Designing a minibinder against a Streptomyces DUF317 protein

The target is a DUF317 domain-containing protein from Streptomyces.

Target sequence: MATATAPVTAAPALAHRVAERLPHRDGNAWTVAPYAAWWTTRPAARLTQAGRPGALILAEHPWRTEIAWQLDDREPYEPDLILDRIAPGPVVRETLRLVLPRMDDVAALAYADRPADARRARLRHLNLIGSAVRAHGPATVNRTGSHPNSDLVEWSSQGVRYAVTLIGANPACDLSVSGPVADVEQVLPLFLPERAAETSRFPLRDVRTRLGRRVAAHLVQYTPVDQLDDGELTFGAATGPFGYVCPPADPAARIRDTTPVVAELHGVGVDHLVHLAARLAS

Starting binder: MKRREFEEMVKGMSLEEKIELLRRLIEEMDVSSVSHLRILIGLASKEDFREFKRKYRKYYREYKRRREER

Backbone model:
Amino acid sequence: MATATAPVTAAPALAHRVAERLPHRDGNAWTVAPYAAWWTTRPAARLTQAGRPGALILAEHPWRTEIAWQLDDREPYEPDLILDRIAPGPVVRETLRLVLPRMDDVAALAYADRPADARRARLRHLNLIGSAVRAHGPATVNRTGSHPNSDLVEWSSQGVRYAVTLIGANPACDLSVSGPVADVEQVLPLFLPERAAETSRFPLRDVRTRLGRRVAAHLVQYTPVDQLDDGELTFGAATGPFGYVCPPADPAARIRDTTPVVAELHGVGVDHLVHLAARLAS
Amino acid sequence: MKRREFEEMVKGMSLEEKIELLRRLIEEMDVSSVSHLRILIGLASKEDFREFKRKYRKYYREYKRRREER
């Protein structure tokens, strides 16, 4: 008879709430187990998902959450991300936006020099995204990308066109969003911090186009914004997705909520896109 | 090259050297180059990253244009 004699610190309740909100892969949910993290004595949990390498480690403090990850059961020395948040929604959001992409980037090193394996991974990840989108209605189209080592999936929903591209072994996606400016403005913040860390000093009056000024005024609430020489905007911080808003064809044109705009994001997580599929497919 | 070795090399670079590395990685865009590109971008300071976004866009457009002309 096996007998467990070690003291057991129960996994924090937050870990179960986070796990149930993280997206499934091929029907596999996230599983929670108690865990003793190296860097803290606080209650912690190890979250795993069958069919992917690695684990998330979540430790709960009274007013903050610490999130780490591990591959090959190697103990992390310190958290990957520390949030002054203890609610499951924000924790899930930042896990999908920041932590899982970093873990997956390291995991992808296993096939970074094997083009055929890298392609199998790209197609698998695009299928996860495509399946999630199709579950909400839209048809999806898969294509080989314009880069020699790229593949993409695209769909449209309510006048907005989405294209998700994976390149090489990079598990983080390029996302193109094209449609009415009012709709694109609602999509971009989904991938950005909930609010900017600092009040923006970006000179909105110096933006060369009316469309650019409108979009910049919106984006500065979430993330740093700059303008390129041709009137294209760039936005985003070094951590997380960053992107661009293309200049309009007619820079002087009066703008409306229906004025078309193209935005492109880099560094978007696969699981984050799956999680957002209902929003991007409705 | 191992991830840690690459990271230490990048930390020793000037901004100008990092921009040249960025250009070279975008020009190749093979499986290995894309992995190193993500590491380079992830190590950027706030100040370096503003310039990285400008140069990334420039070099990415040049790469795409060259590909389409073939």
């Amino acid at each position: 008879m096996a007998t467990a004699t070690a003291p057991v610190t129960a996994a924090p309740a937050l870990a179960h709430r986070v796990a149930e909100r993280l997206p499934h892969r091929d029907g596999n949910a996230w599983t929670v187990a108690p865990y003793a993290a190296w860097w803290t004595t606080r209650p912690a949990a190890r979250l795993t998902q069958a069919g992917r390498p690695g684990a998330l480690i979540l430790a709960e403090h009274p007013w903050r959450t610490e999130i780490a990850w591990q591959l090959d059961d190697r103990e992390p020395y310190e958290p990957d991300l520390i949030l002054d948040r203890i609610a499951p929604g924000p924790v899930v959001r930042e896990t999908l936006r920041l932590v899982l992409p970093r873990m997956d980037d390291v995991a992808a090193l296993a096939y970074a020099d094997r083009p055929a394996d890298a392609r199998r991974a790209r197609l698998r990840h695009l299928n996860l995204i495509g399946s999630a989108v199709r579950a909400h209605g839209p048809a999806t189209v898969n294509r080989t990308g314009s880069h020699p080592n790229s593949d993409l999936v695209e769909w449209s929903s309510q006048g907005v066109r989405y294209a998700v591209t994976l390149i090489g072994a990079n598990p983080a996606c390029d996302l193109s969003v094209s449609g009415p400016v009012a709709d694109v403005e609602q999509v971009l913040p989904l991938f950005l911090p909930e609010r900017a860390a600092e009040t923006s000093r970006f000179p909105l009056r110096d933006v060369r186009t009316r469309l650019g000024r409108r979009v910049a005024a919106h984006l500065v609430q979430y993330t740093p914004v700059d303008q390129l020489d041709d009137g294209e905007l760039t936005f985003g911080a070094a951590t997380g997705p960053f992107g661009y808003v293309c200049p309009p064809a007619d820079p002087a044109a009066r703008i409306r909520d229906t004025t078309p705009v193209v935005a492109e994001l880099h560094g978007v997580g696969v699981d984050h896109l799956v999680h957002l599929a209902a929003r991007l497919a409705s | 090259m191992k991830r840690r070795e690459f990271e230490e090399m990048v930390k020793g670079m000037s901004l100008e050297e990092k921009i040249e590395l960025l250009r070279r990685l975008i020009e190749e865009m093979d499986v290995s180059s894309v992995s190193h590109l993500r590491i380079l971008i992830g190590l950027a300071s706030k100040e370096d990253f503003r310039e990285f976004k400008r140069k990334y866009r420039k070099y990415y457009r040049e790469y795409k244009r060259r590909r389409e002309e073939r």

All structures and binding outcomes here are computational predictions, and none has been measured.

The first design, F49→I, is predicted to bind much more weakly than the starting binder, which serves as the baseline. F49, in the binder's fourth helix, lies against the target's A237, A238 and F242. With isoleucine, the complex cannot be modelled reliably. A shorter, branched side chain probably covers this nonpolar patch less well than a flat ring.

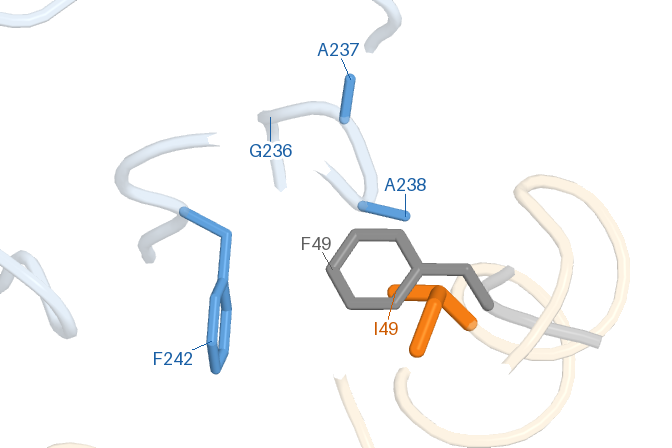
F49→I overlaid on the baseline pose near target A237, A238 and F242, with the old side chain gray, the new one orange and target residues blue. The close-ups each come from a single predicted structure, whose polar contacts are dashed; the text follows the consensus of the predictions, so the two can differ.

R50→F/K53→E/R54→E is predicted to bind more weakly. In the baseline's fourth helix, R50 forms a salt bridge with target D226, K53 hydrogen-bonds to the backbone of target G236, and R54 to that of Q227. The variant's placement is uncertain, but trading three positive charges for a ring and two acids plausibly suits this acidic region poorly.

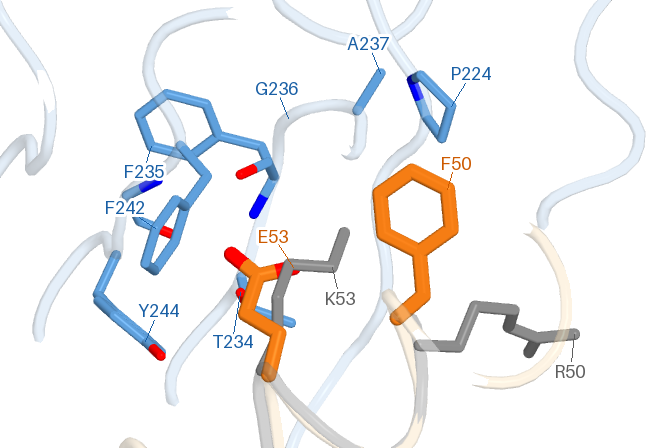
K53→E and R50→F overlaid on the baseline pose near target T234, G236 and F242.

Much weaker binding is predicted for R3→S/R54→Y/R57→E, which also finds no dependable position. R3, in the first helix, had rested on target V106, while R57 formed salt bridges with target E232 and E264. A glutamate facing those acids would be repelled, although the other changes may share the blame.

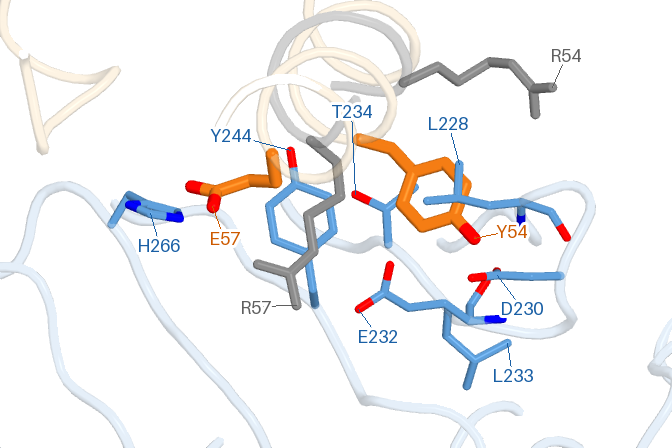
R57→E and R54→Y overlaid on the baseline pose near target L228, E232 and Y244.

R57→H/R61→F/R67→E is likewise predicted to bind much more weakly. Further along the fourth helix, R61 had paired with target D230 and E232, and R67 lay against target H147 and P148. The new contacts cannot be resolved, but neither a mostly neutral histidine nor a phenylalanine is likely to replace the salt bridges of R57 and R61.

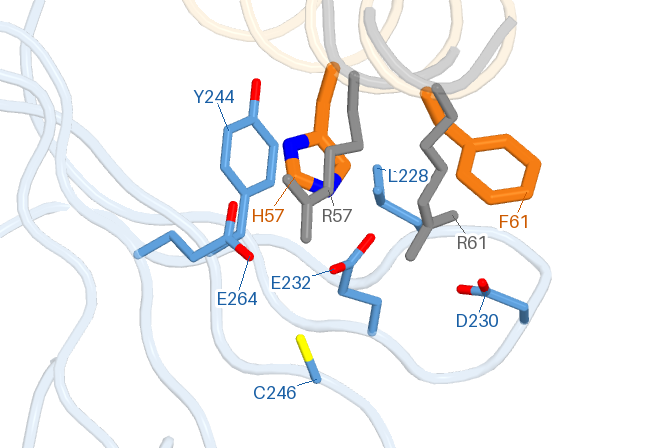
R57→H and R61→F overlaid on the baseline pose near target D230, E232 and E264.

R57→K alone is predicted to bind more weakly, and the model no longer places the binder with certainty. Positive charge is apparently not enough. Arginine's broad guanidinium group can span the target's E232 and E264 while the side chain lies against L228 and Y244, an arrangement that lysine probably cannot reproduce.

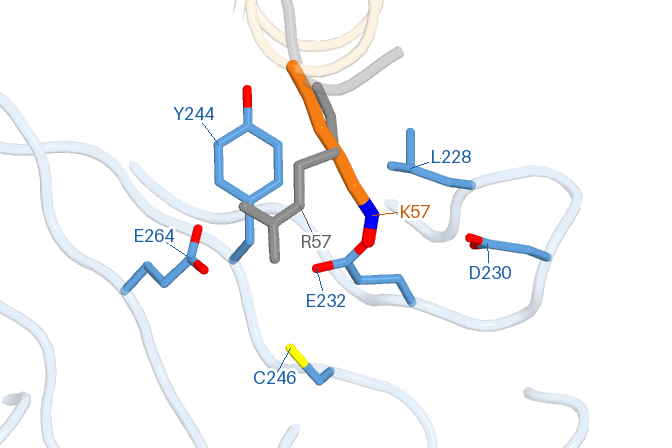
R57→K with target L228, E232, Y244 and E264.

V31→T is predicted to bind more tightly and becomes the baseline. In the third helix, V31 touched the target's A112, A118, G168 and A169, and threonine keeps all but A118. Its similar shape and added hydroxyl may suit a partly exposed site, but the contacts do not explain the gain.

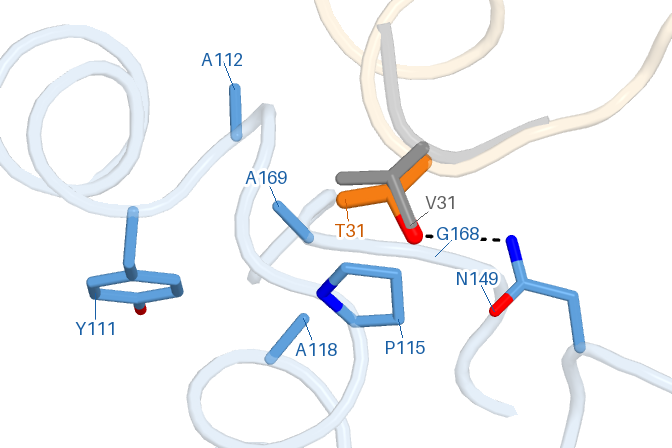
V31→T with target A112, A118, G168 and A169.

On this new baseline, R50→Q is predicted to bind more weakly. The salt bridge to target D226 disappears, and glutamine only grazes P224, D226 and T234. Elsewhere, the binder's D30 and S35 gain hydrogen bonds while M29 leaves target I167. The lost charge pair is the simplest explanation.

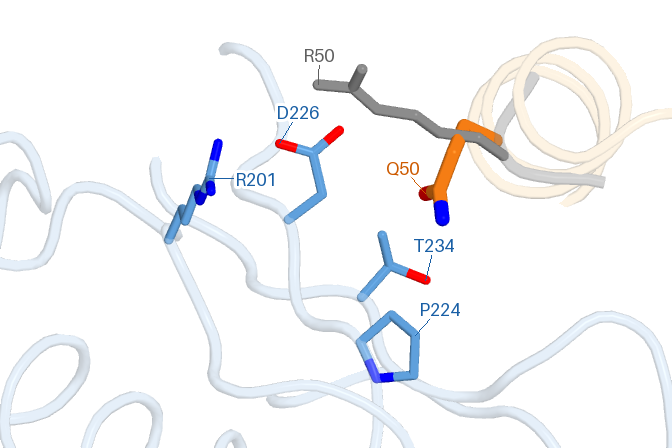
R50→Q with target P224, D226 and T234.

G42→Q/R54→K/Y56→F is predicted to bind much more tightly, and all three changes enter the baseline. In the third helix, where glycine scarcely reached target A238, Q42 now meets target R102 and hydrogen-bonds to D105. K54 stays against target L228 but gives up a salt bridge that R54 had formed with D229. F56 remains among target F242, Y244 and H266, without tyrosine's hydrogen bond to H266. The binder's K46 also loses its pairing with target E198. Glutamine's added reach and greater helix propensity could explain the gain, but no change is tested separately.

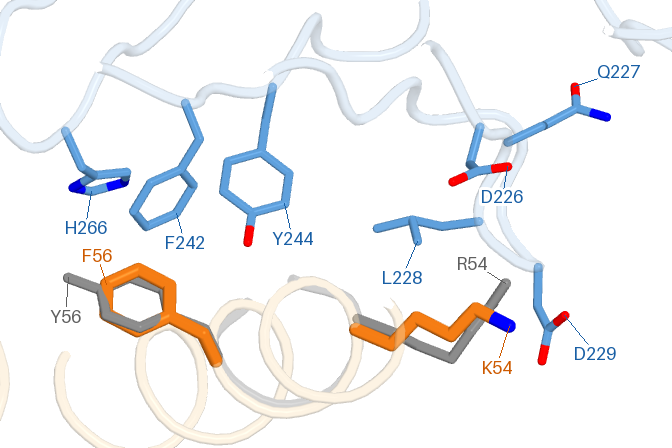
Y56→F and R54→K with target L228, D229, F242, Y244 and H266.

I41→V/K53→Y/F56→P is predicted to bind much more weakly, with no trustworthy model of the complex. All three original residues touched target F242. Valine shortens one contact and tyrosine adds bulk beside the target's backbone, while proline removes an aromatic ring and probably disrupts the fourth helix.

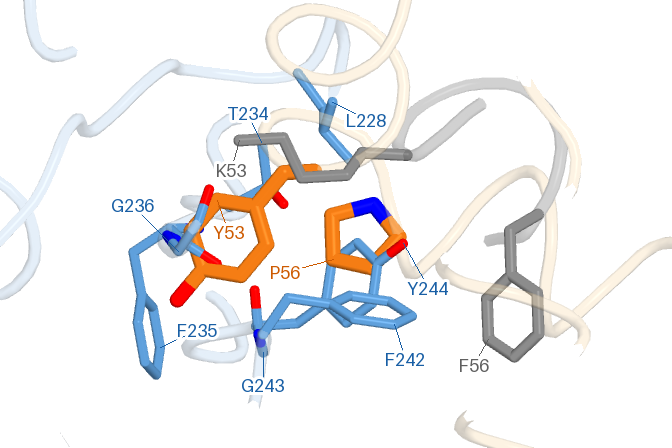
K53→Y and F56→P overlaid on the baseline pose near target F242 and Y244.

For K53→Q, the prediction is much weaker binding. Glutamine keeps the contact with target F242 and the main-chain hydrogen bond to Y244, meets T234, and hydrogen-bonds to the backbone of F235 instead of G236. Farther away, the binder's M29 and T31 lose hydrogen bonds to target N149, and M29 leaves I167. These distant losses may matter, since the local contacts hardly explain so large a drop.

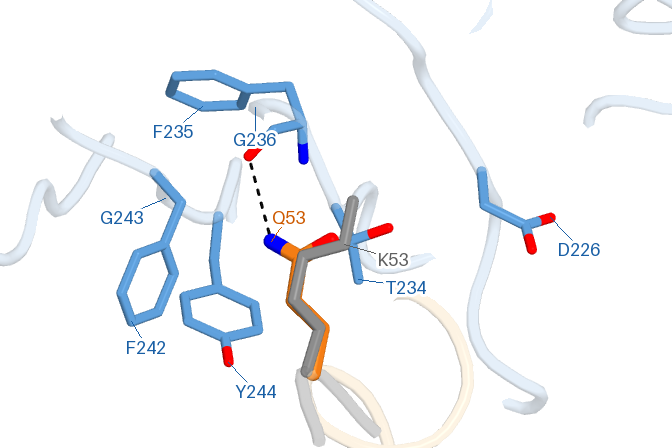
K53→Q with target T234, F235, G236, F242 and Y244.

R38→T/F56→S/R57→F is predicted to bind much more weakly and leaves the binder's position unresolved. R38, in the third helix, had formed a salt bridge with target D105 and touched N170 and A172. The design removes that charge, the ring of F56 and the charge of R57 together, so their costs cannot be separated.

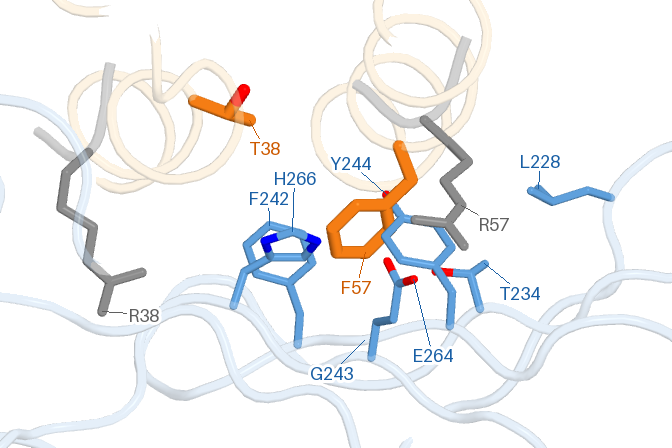
R57→F and R38→T overlaid on the baseline pose, with target residues including L228, Y244 and E264.

Weaker binding is predicted for Y60→R, in the fourth helix. Tyrosine lay against target H266, whereas arginine forms a salt bridge with target D174. The binder's T31 also loses its hydrogen bond to target N149, and R67 leaves H147. The new charge pair apparently does not repay the lost packing.

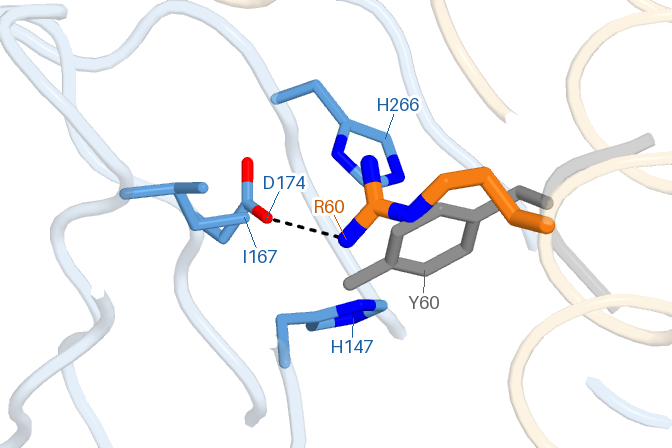
Y60→R with target D174 and H266.

E28→H/I39→K/F49→S is predicted to bind more weakly. Position 28, in the second helix, has no lasting target contact either way, and position 39 loses only a glancing one with target L109. S49 merely brushes target A238, leaving A237 and F242, and the binder's R38 loses its salt bridge. The missing ring is a likely cause, in keeping with F49→I.

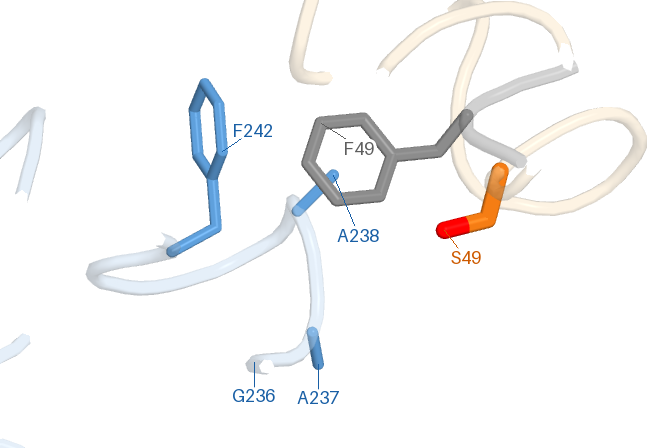
F49→S with target A237, A238 and F242.

R3→P/R4→E/K53→Q is predicted to bind more tightly and becomes the baseline. P3 keeps arginine's contacts with target V106 and L109, and proline is generally tolerated at the start of a helix. E4 forms a salt bridge with target R74, where R4 had no steady partner. Q53 lies against target T234, F242 and Y244, and its side chain hydrogen-bonds to the backbones of F235 and G243. Because K53→Q alone fared much worse, the gain appears to depend on one or both first-helix changes.

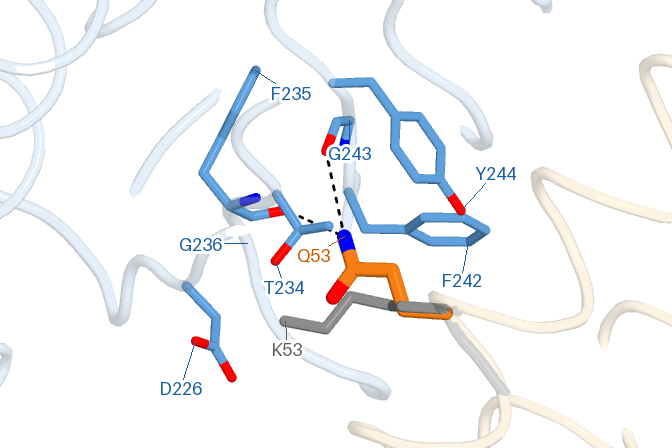
K53→Q with target T234, F235, F242, G243 and Y244.

R38→F is predicted to bind much more weakly. The salt bridge to target D105 is lost, and the ring finds no stable partner. The binder shifts, gaining contacts along its fourth helix while M29 leaves target N149 and I167 and T31 leaves Y111. This suggests that R38 helps hold the third helix in place.

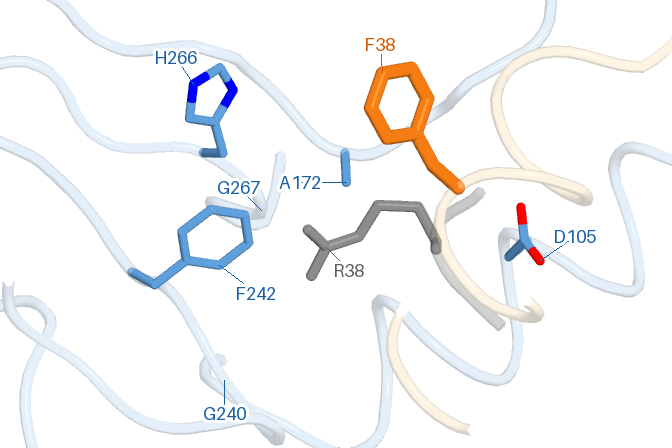
R38→F with target D105, A172 and F242.

The best design overall carries R3→P/R4→E/V31→T/G42→Q/K53→Q/R54→K/Y56→F and is predicted to bind much more tightly than the starting binder.

Final binder: MKPEEFEEMVKGMSLEEKIELLRRLIEEMDTSSVSHLRILIQLASKEDFREFQKKFRKYYREYKRRREER

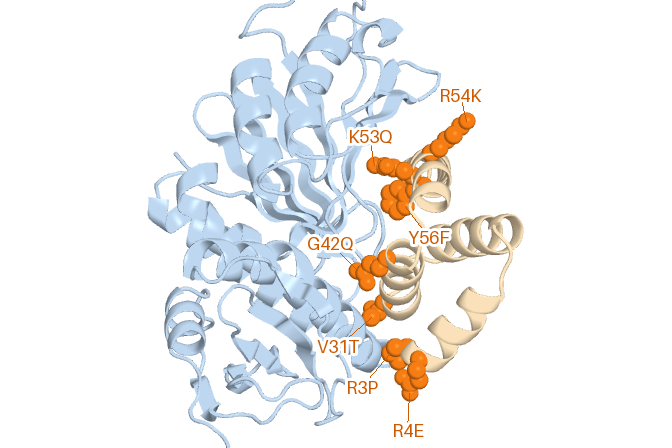
The final complex, with the target pale blue, the binder pale orange and the changed side chains as orange spheres.

The predictions favor a binder whose third and fourth helices combine aromatic packing with well-placed positive charges. Single changes support phenylalanine at 49 against target A237, A238 and F242, tyrosine at 60 against H266, and threonine at 31. They also support arginine at 38 for target D105, at 50 for D226, and at 57 for E232 and E264. The evidence is less direct for F56 among the target's aromatic residues, R61 beside its acids, and P3, E4, Q42 and K54, all assessed only in combinations. Q53 is favored only in the company of P3 and E4. The changes to avoid are removing the interface rings, neutralizing or reversing the charges at 38, 50 and 57, substituting lysine for R57, and placing proline within the fourth helix.